The target is a DUF5655 domain-containing protein from Planctomycetia: MIIHRISGQKRKTLIEFYEPFDAQTDTAKIALPAMQEFLRRLMEIEGPELYAFTSHYRLNFVASDSHTVPVIARVIPGCTPLADGSPSPLIHVIYPPNEDVGRDDRSWPLKTAESVDDAIALLFAAFRESAFSPYNPD

The starting antibody Fv, numbered sequentially along each chain, is: VH: QVQLQQSGAELVKPGASVKLSCKASGYDDDDDIFYWVKQRPGQGLEWIGEINPTSGYTNFNEKFKSKATLTVDKSSSTAYMQLSSLTSEDSAVYYCTRDDDSDYWGQGTLVTVSA VL: DIQMTQSPASLSVSVGETVTITCRASENMPYSAAWYQQKQGKSPQLLVYAGYFLSDGVPSRFSGSGSGTQYSLKINSLQSEDFGSYYCQHHSARPWTFGGGTKLEIK

All structures and outcomes here come from computational predictions of the interface, not from measurements.

What happens when heavy-chain D29E is combined with light-chain S92V? D29 rests against the target's G8, while S92 only grazes target D104, D105 and R106. The pair is less likely to bind, by the model, and the starting design remains the incumbent. No reliable pose emerges, so neither the longer acid nor the branched valine can be singled out.

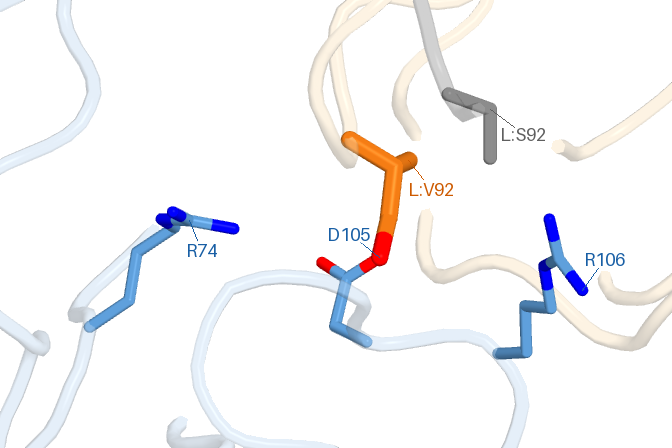
Light-chain S92V is shown with the old side chain in gray, the new one in orange and target R74, D105 and R106 in blue. The close-ups each come from a single predicted structure, whose polar contacts are dashed; some don't hold up in repeat predictions, and the text doesn't count them.

How does heavy-chain D31S fare alone? The aspartate just brushes target H67. Predicted binding is essentially unchanged, and the substitution is not kept. Serine hydrogen-bonds to the backbone of target G8, but a small, exposed polar contact may do little more than replace a bond to water.

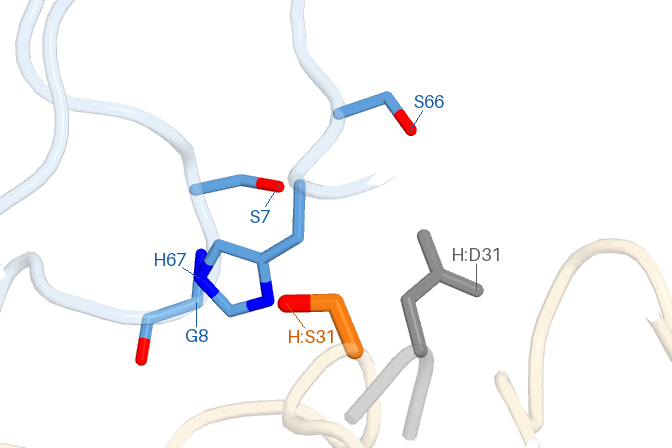
Heavy-chain D31S is shown with target S7, G8, S66 and H67.

What do light-chain Y52F and S92R do together? Y52, in CDR-L2, lies against target T27 and makes a backbone hydrogen bond to T25; S92 sits at the edge of the target's D104–R106 loop. The modelled interaction gets weaker, and the incumbent stays. Either the missing hydroxyl or an arginine near target R106 could be responsible, but there is no dependable pose to examine.

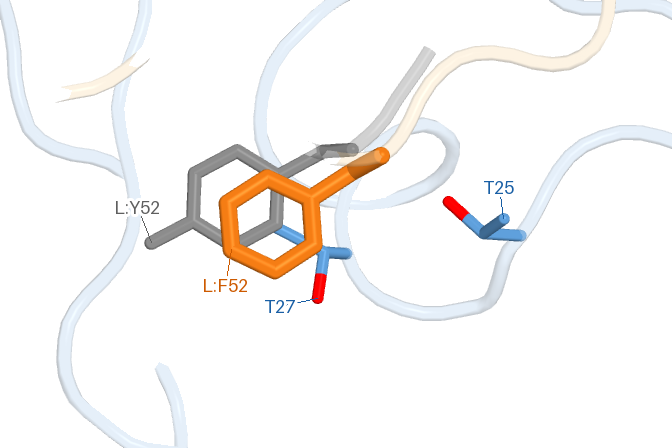
Light-chain Y52F is shown with target T25 and T27.

What about light-chain E27R with L54I? E27 forms a salt bridge with target R106, and L54 contacts target Q24 and T25, with a backbone hydrogen bond to Q24. This round is computed to be unfavorable and is discarded. The model cannot place the binder with confidence. Turning a salt bridge into a meeting of positive charges is a plausible cause, though L54I may contribute.

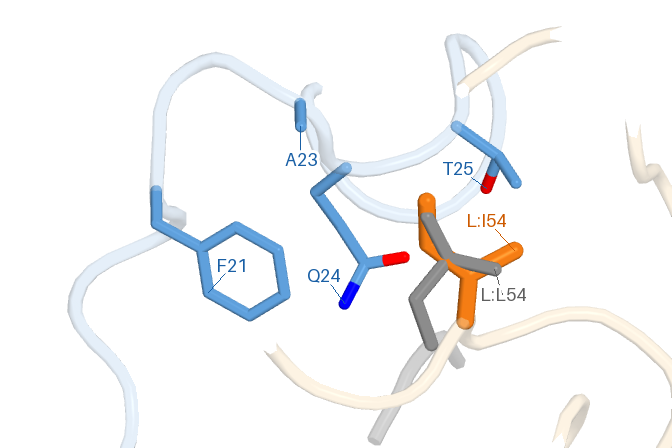
Light-chain L54I is shown with target F21, A23, Q24 and T25.

How does the design respond to heavy-chain D31L plus light-chain A50Y and Y52Q? D31 and A50 lightly touch target H67 and H56, respectively, and Y52 meets target T25 and T27. The combination is predicted to weaken binding, so none of it is retained. With two side chains enlarged, a ring removed and no trustworthy pose, the cause stays open.

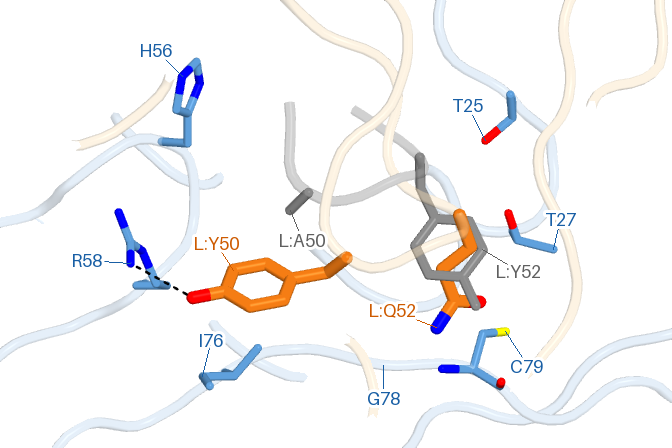
Light-chain Y52Q and A50Y are shown with target T25, T27, H56, R58, I76, G78 and C79.

What follows from heavy-chain S55D and light-chain F53I? S55, in CDR-H2, has no consistent contact, whereas F53 lies against target A28, L32, Y57 and P77. The design is predicted to bind much more tightly, and it becomes the incumbent with both substitutions. D55 hydrogen-bonds to target T68, and I53 keeps the contacts with L32 and Y57. Light-chain Y52 now reaches target A28 and A31, and light-chain Y31 reaches G78, although light-chain H91 loses its hydrogen bond to target H56. The smaller isoleucine may let its neighbors settle closer, but the gain belongs to the pair.

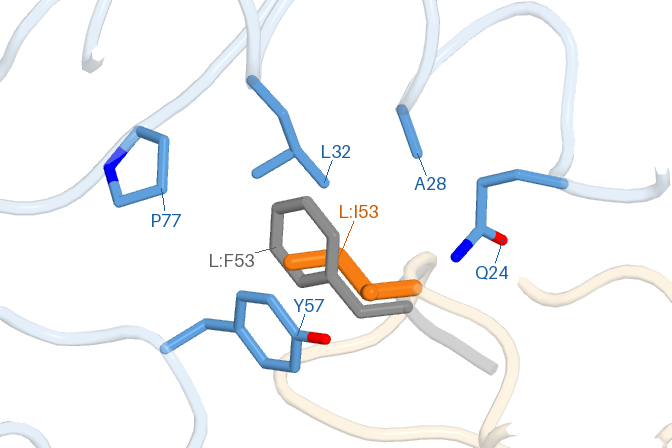
Light-chain F53I is shown with target Q24, A28, L32, Y57 and P77.

What is the effect of heavy-chain D99N with light-chain Y52D? D99 now only skims target S55 and H56. Y52 covers target T27, A28 and A31 and hydrogen-bonds to T25 and the backbone of P77 and G78. Predicted binding is weaker, leaving the incumbent in place. N99 makes a backbone hydrogen bond to target H56, but D52 hardly reaches T27 and C79, and light-chain L54 loses hold of target Q24. A short, charged side chain probably covers this helix surface poorly, though its effect is not isolated.

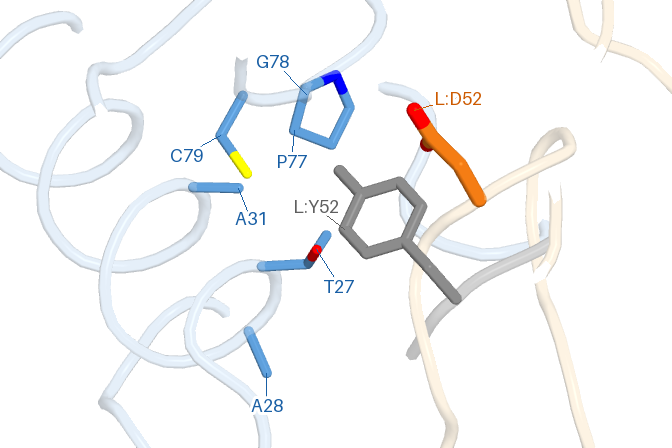
Light-chain Y52D is shown with target T27, A28, A31, P77, G78 and C79.

Where do light-chain P30R and I53V lead? P30, in CDR-L1, touches target L110, and I53 sits on target L32 and Y57. The modelled interaction is about as strong as before, and neither substitution is carried forward. Valine keeps the same partners, while arginine retains L110 and hydrogen-bonds to the backbone of target D105, R106 and W108. These additions may be offset by light-chain I2 leaving target R106 and light-chain S92 losing a hydrogen bond to target D105.

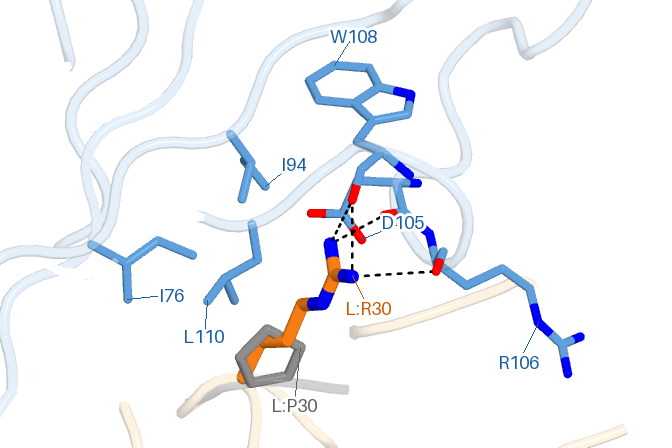
Light-chain P30R is shown with target I76, I94, D105, R106, W108 and L110.

What does heavy-chain D101L do? This CDR-H3 aspartate contacts target F17 and hydrogen-bonds to target T54 and the backbone of H56. The variant is far less likely to bind, by the model, and is dropped. Leucine lies against target F17 and Y57, but its side chain cannot hydrogen-bond. Neighboring heavy-chain D100 takes up target T54 and forms a salt bridge with R5 without making good the loss, which suggests that this polar region suits an acid at position 101.

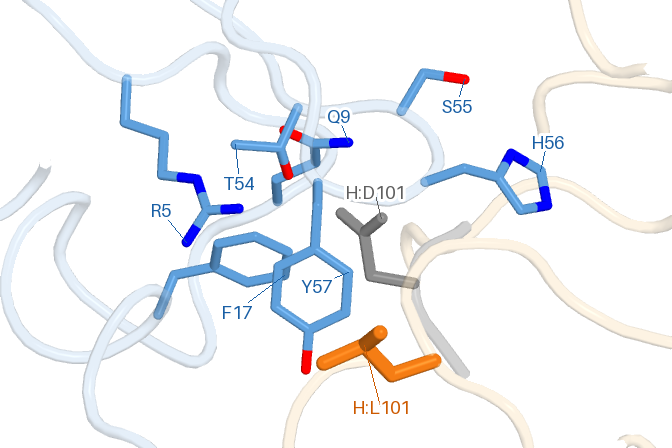
Heavy-chain D101L is shown with target R5, Q9, F17, T54, S55, H56 and Y57.

How do heavy-chain D31V and D103F fare with light-chain W96Y? D31 grazes target S7, G8 and H67, D103 has no regular partner, and W96 brushes target H56. Together they are predicted to strengthen binding, and all three enter the incumbent. V31 fits against target G8 and H67, with a backbone hydrogen bond to H67. Y96 rests on target H56, while F103 makes no lasting contact. Heavy-chain N52 and T54 also engage target H67, so a closer fit there may explain the gain, although no substitution is isolated. Heavy-chain D101 loses its earlier contacts, so those particular bonds appear dispensable.

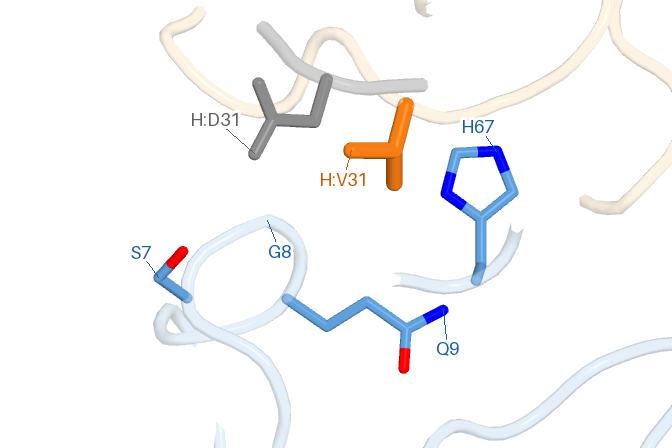
Heavy-chain D31V is shown with target S7, G8, Q9 and H67.

What happens with light-chain Y96A? The tyrosine leans on target H56. Predicted binding stays about level, and the incumbent keeps Y96. Alanine loses the contact, while heavy-chain D29 and D100 gain salt bridges with target R11. Either the ring contributes little or these bridges compensate for it.

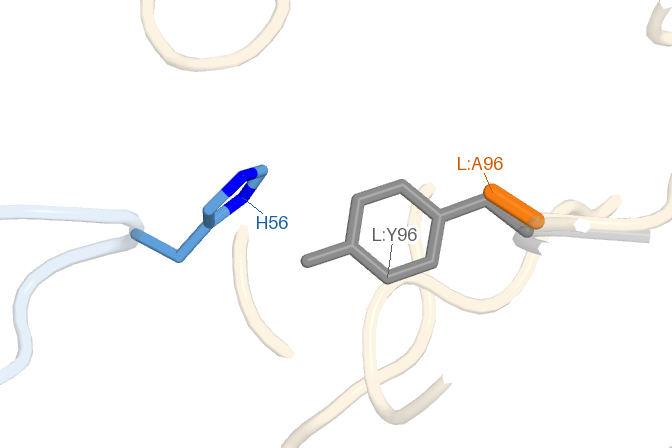
Light-chain Y96A is shown with target H56.

What comes of heavy-chain D100E with light-chain S32P and R94K? D100 contacts target S55 and hydrogen-bonds to the backbone of H56, S32 hydrogen-bonds to target R58, and R94 has no stable contact. The modelled interaction gets much weaker, and the set is discarded. The binder shifts: E100 pairs with target R74, P32 loses R58, and K94 barely reaches target D104. Heavy-chain V31 and N52 lose their hydrogen bonds to target H67, as does heavy-chain D99 to H56. Proline's lack of hydrogen-bond donors or glutamate's extra length could upset the fit, and the new salt bridges evidently do not repay the cost.

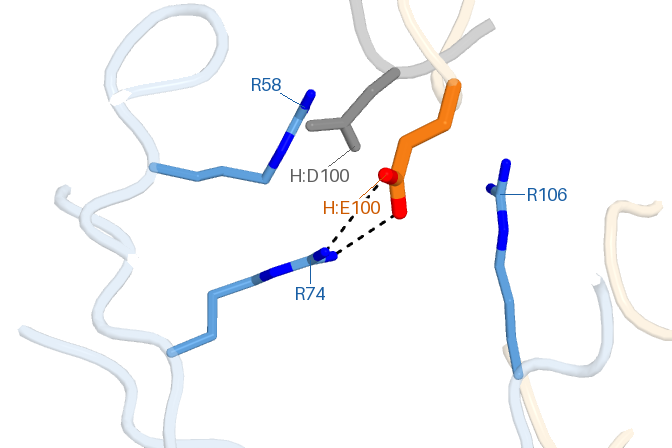
Heavy-chain D100E is shown with target R58, R74 and R106, with the old binder laid onto the new pose.

How does light-chain Y52Q behave on its own? The tyrosine spans target T27, A28 and A31 and hydrogen-bonds to T25 and the backbone of P77. The substitution is computed to be strongly unfavorable, so Y52 stays. Glutamine instead contacts target G78 and the backbone of C79, the pose moves, and heavy-chain V31 loses target H67. Tyrosine probably anchors the binder by offering both a ring for the helix and a hydroxyl for the nearby backbone. This fits the earlier phenylalanine, glutamine and aspartate variants, though those carried other substitutions.

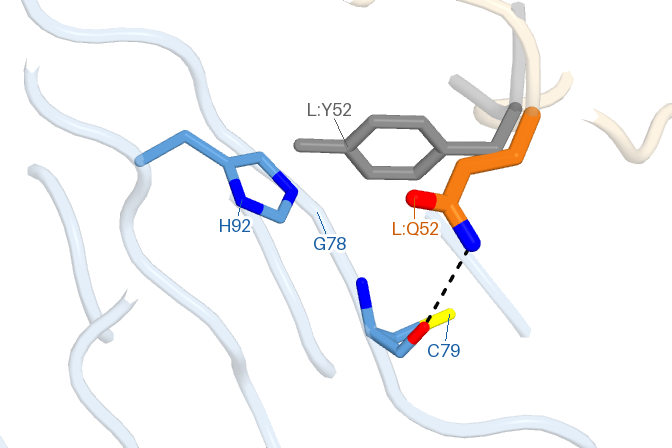
Light-chain Y52Q is shown with target G78, C79 and H92, with the old binder laid onto the new pose.

What does light-chain P30I bring? In this incumbent, the proline only skims target R58 and L110. The design is predicted to bind more tightly and becomes the new incumbent. Isoleucine nestles against target I76, H92 and L110 and makes a backbone hydrogen bond to R58. Heavy-chain D29 gains a salt bridge with target R11, while heavy-chain D28 loses one and D100 lets go of target S55 and H56. A branched hydrocarbon probably fills this strand surface better than proline, or than the arginine tried alongside I53V, and it frees the backbone NH that proline lacks.

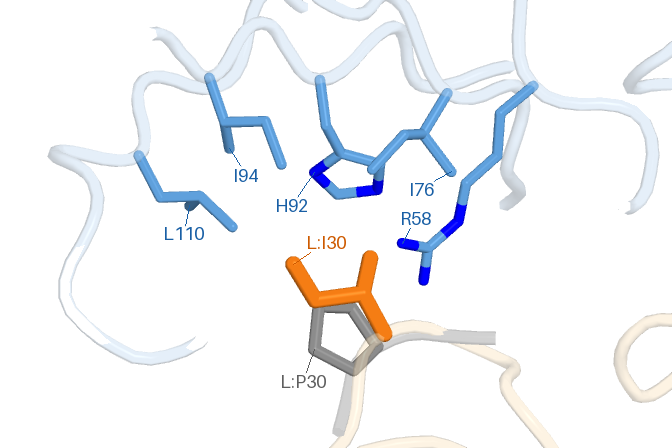
Light-chain P30I is shown with target R58, I76, H92, I94 and L110.

The best design overall carries heavy-chain D31V, S55D and D103F and light-chain P30I, F53I and W96Y. Its modelled interface is confident, and it is predicted to bind much more tightly than the start.

Its sequence is: VH: QVQLQQSGAELVKPGASVKLSCKASGYDDDVDIFYWVKQRPGQGLEWIGEINPTDGYTNFNEKFKSKATLTVDKSSSTAYMQLSSLTSEDSAVYYCTRDDDSFYWGQGTLVTVSA VL: DIQMTQSPASLSVSVGETVTITCRASENMIYSAAWYQQKQGKSPQLLVYAGYILSDGVPSRFSGSGSGTQYSLKINSLQSEDFGSYYCQHHSARPYTFGGGTKLEIK

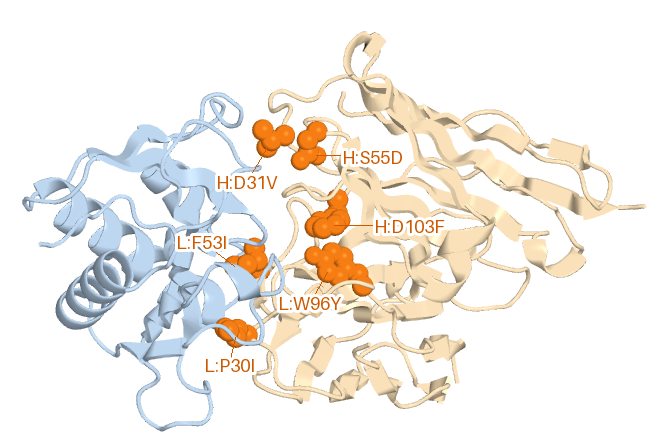
The whole final complex is shown with the target in pale blue, the binder in pale orange and the side chains that differ from the start as orange spheres.

On the light chain, the predictions favor tyrosine at 52 against the target's T27–A31 helix, a compact hydrophobic residue at 53 against target L32 and Y57, and isoleucine at 30 beside Y31 on the strand surface around target I76, H92 and L110. Polar partners complete that side: light-chain E27 for target R106, S32 for R58 and H91 for H56. Light-chain position 96 tolerates a small side chain.

On the heavy chain, they favor aspartate at 101, which ends up paired with target R11, as does D29. The best design also places heavy-chain V31, N52 and T54 around target H67 and D99 at target H56, though their separate contributions are untested.

The predictions argue most clearly against glutamine at light-chain 52 and leucine at heavy-chain 101. More tentatively, they discourage other replacements of light-chain Y52, charge reversal at light-chain 27, proline at light-chain 32 and a longer acid at heavy-chain 100. Extra polar contacts alone do not reliably improve predicted binding, especially when the existing fit is disturbed.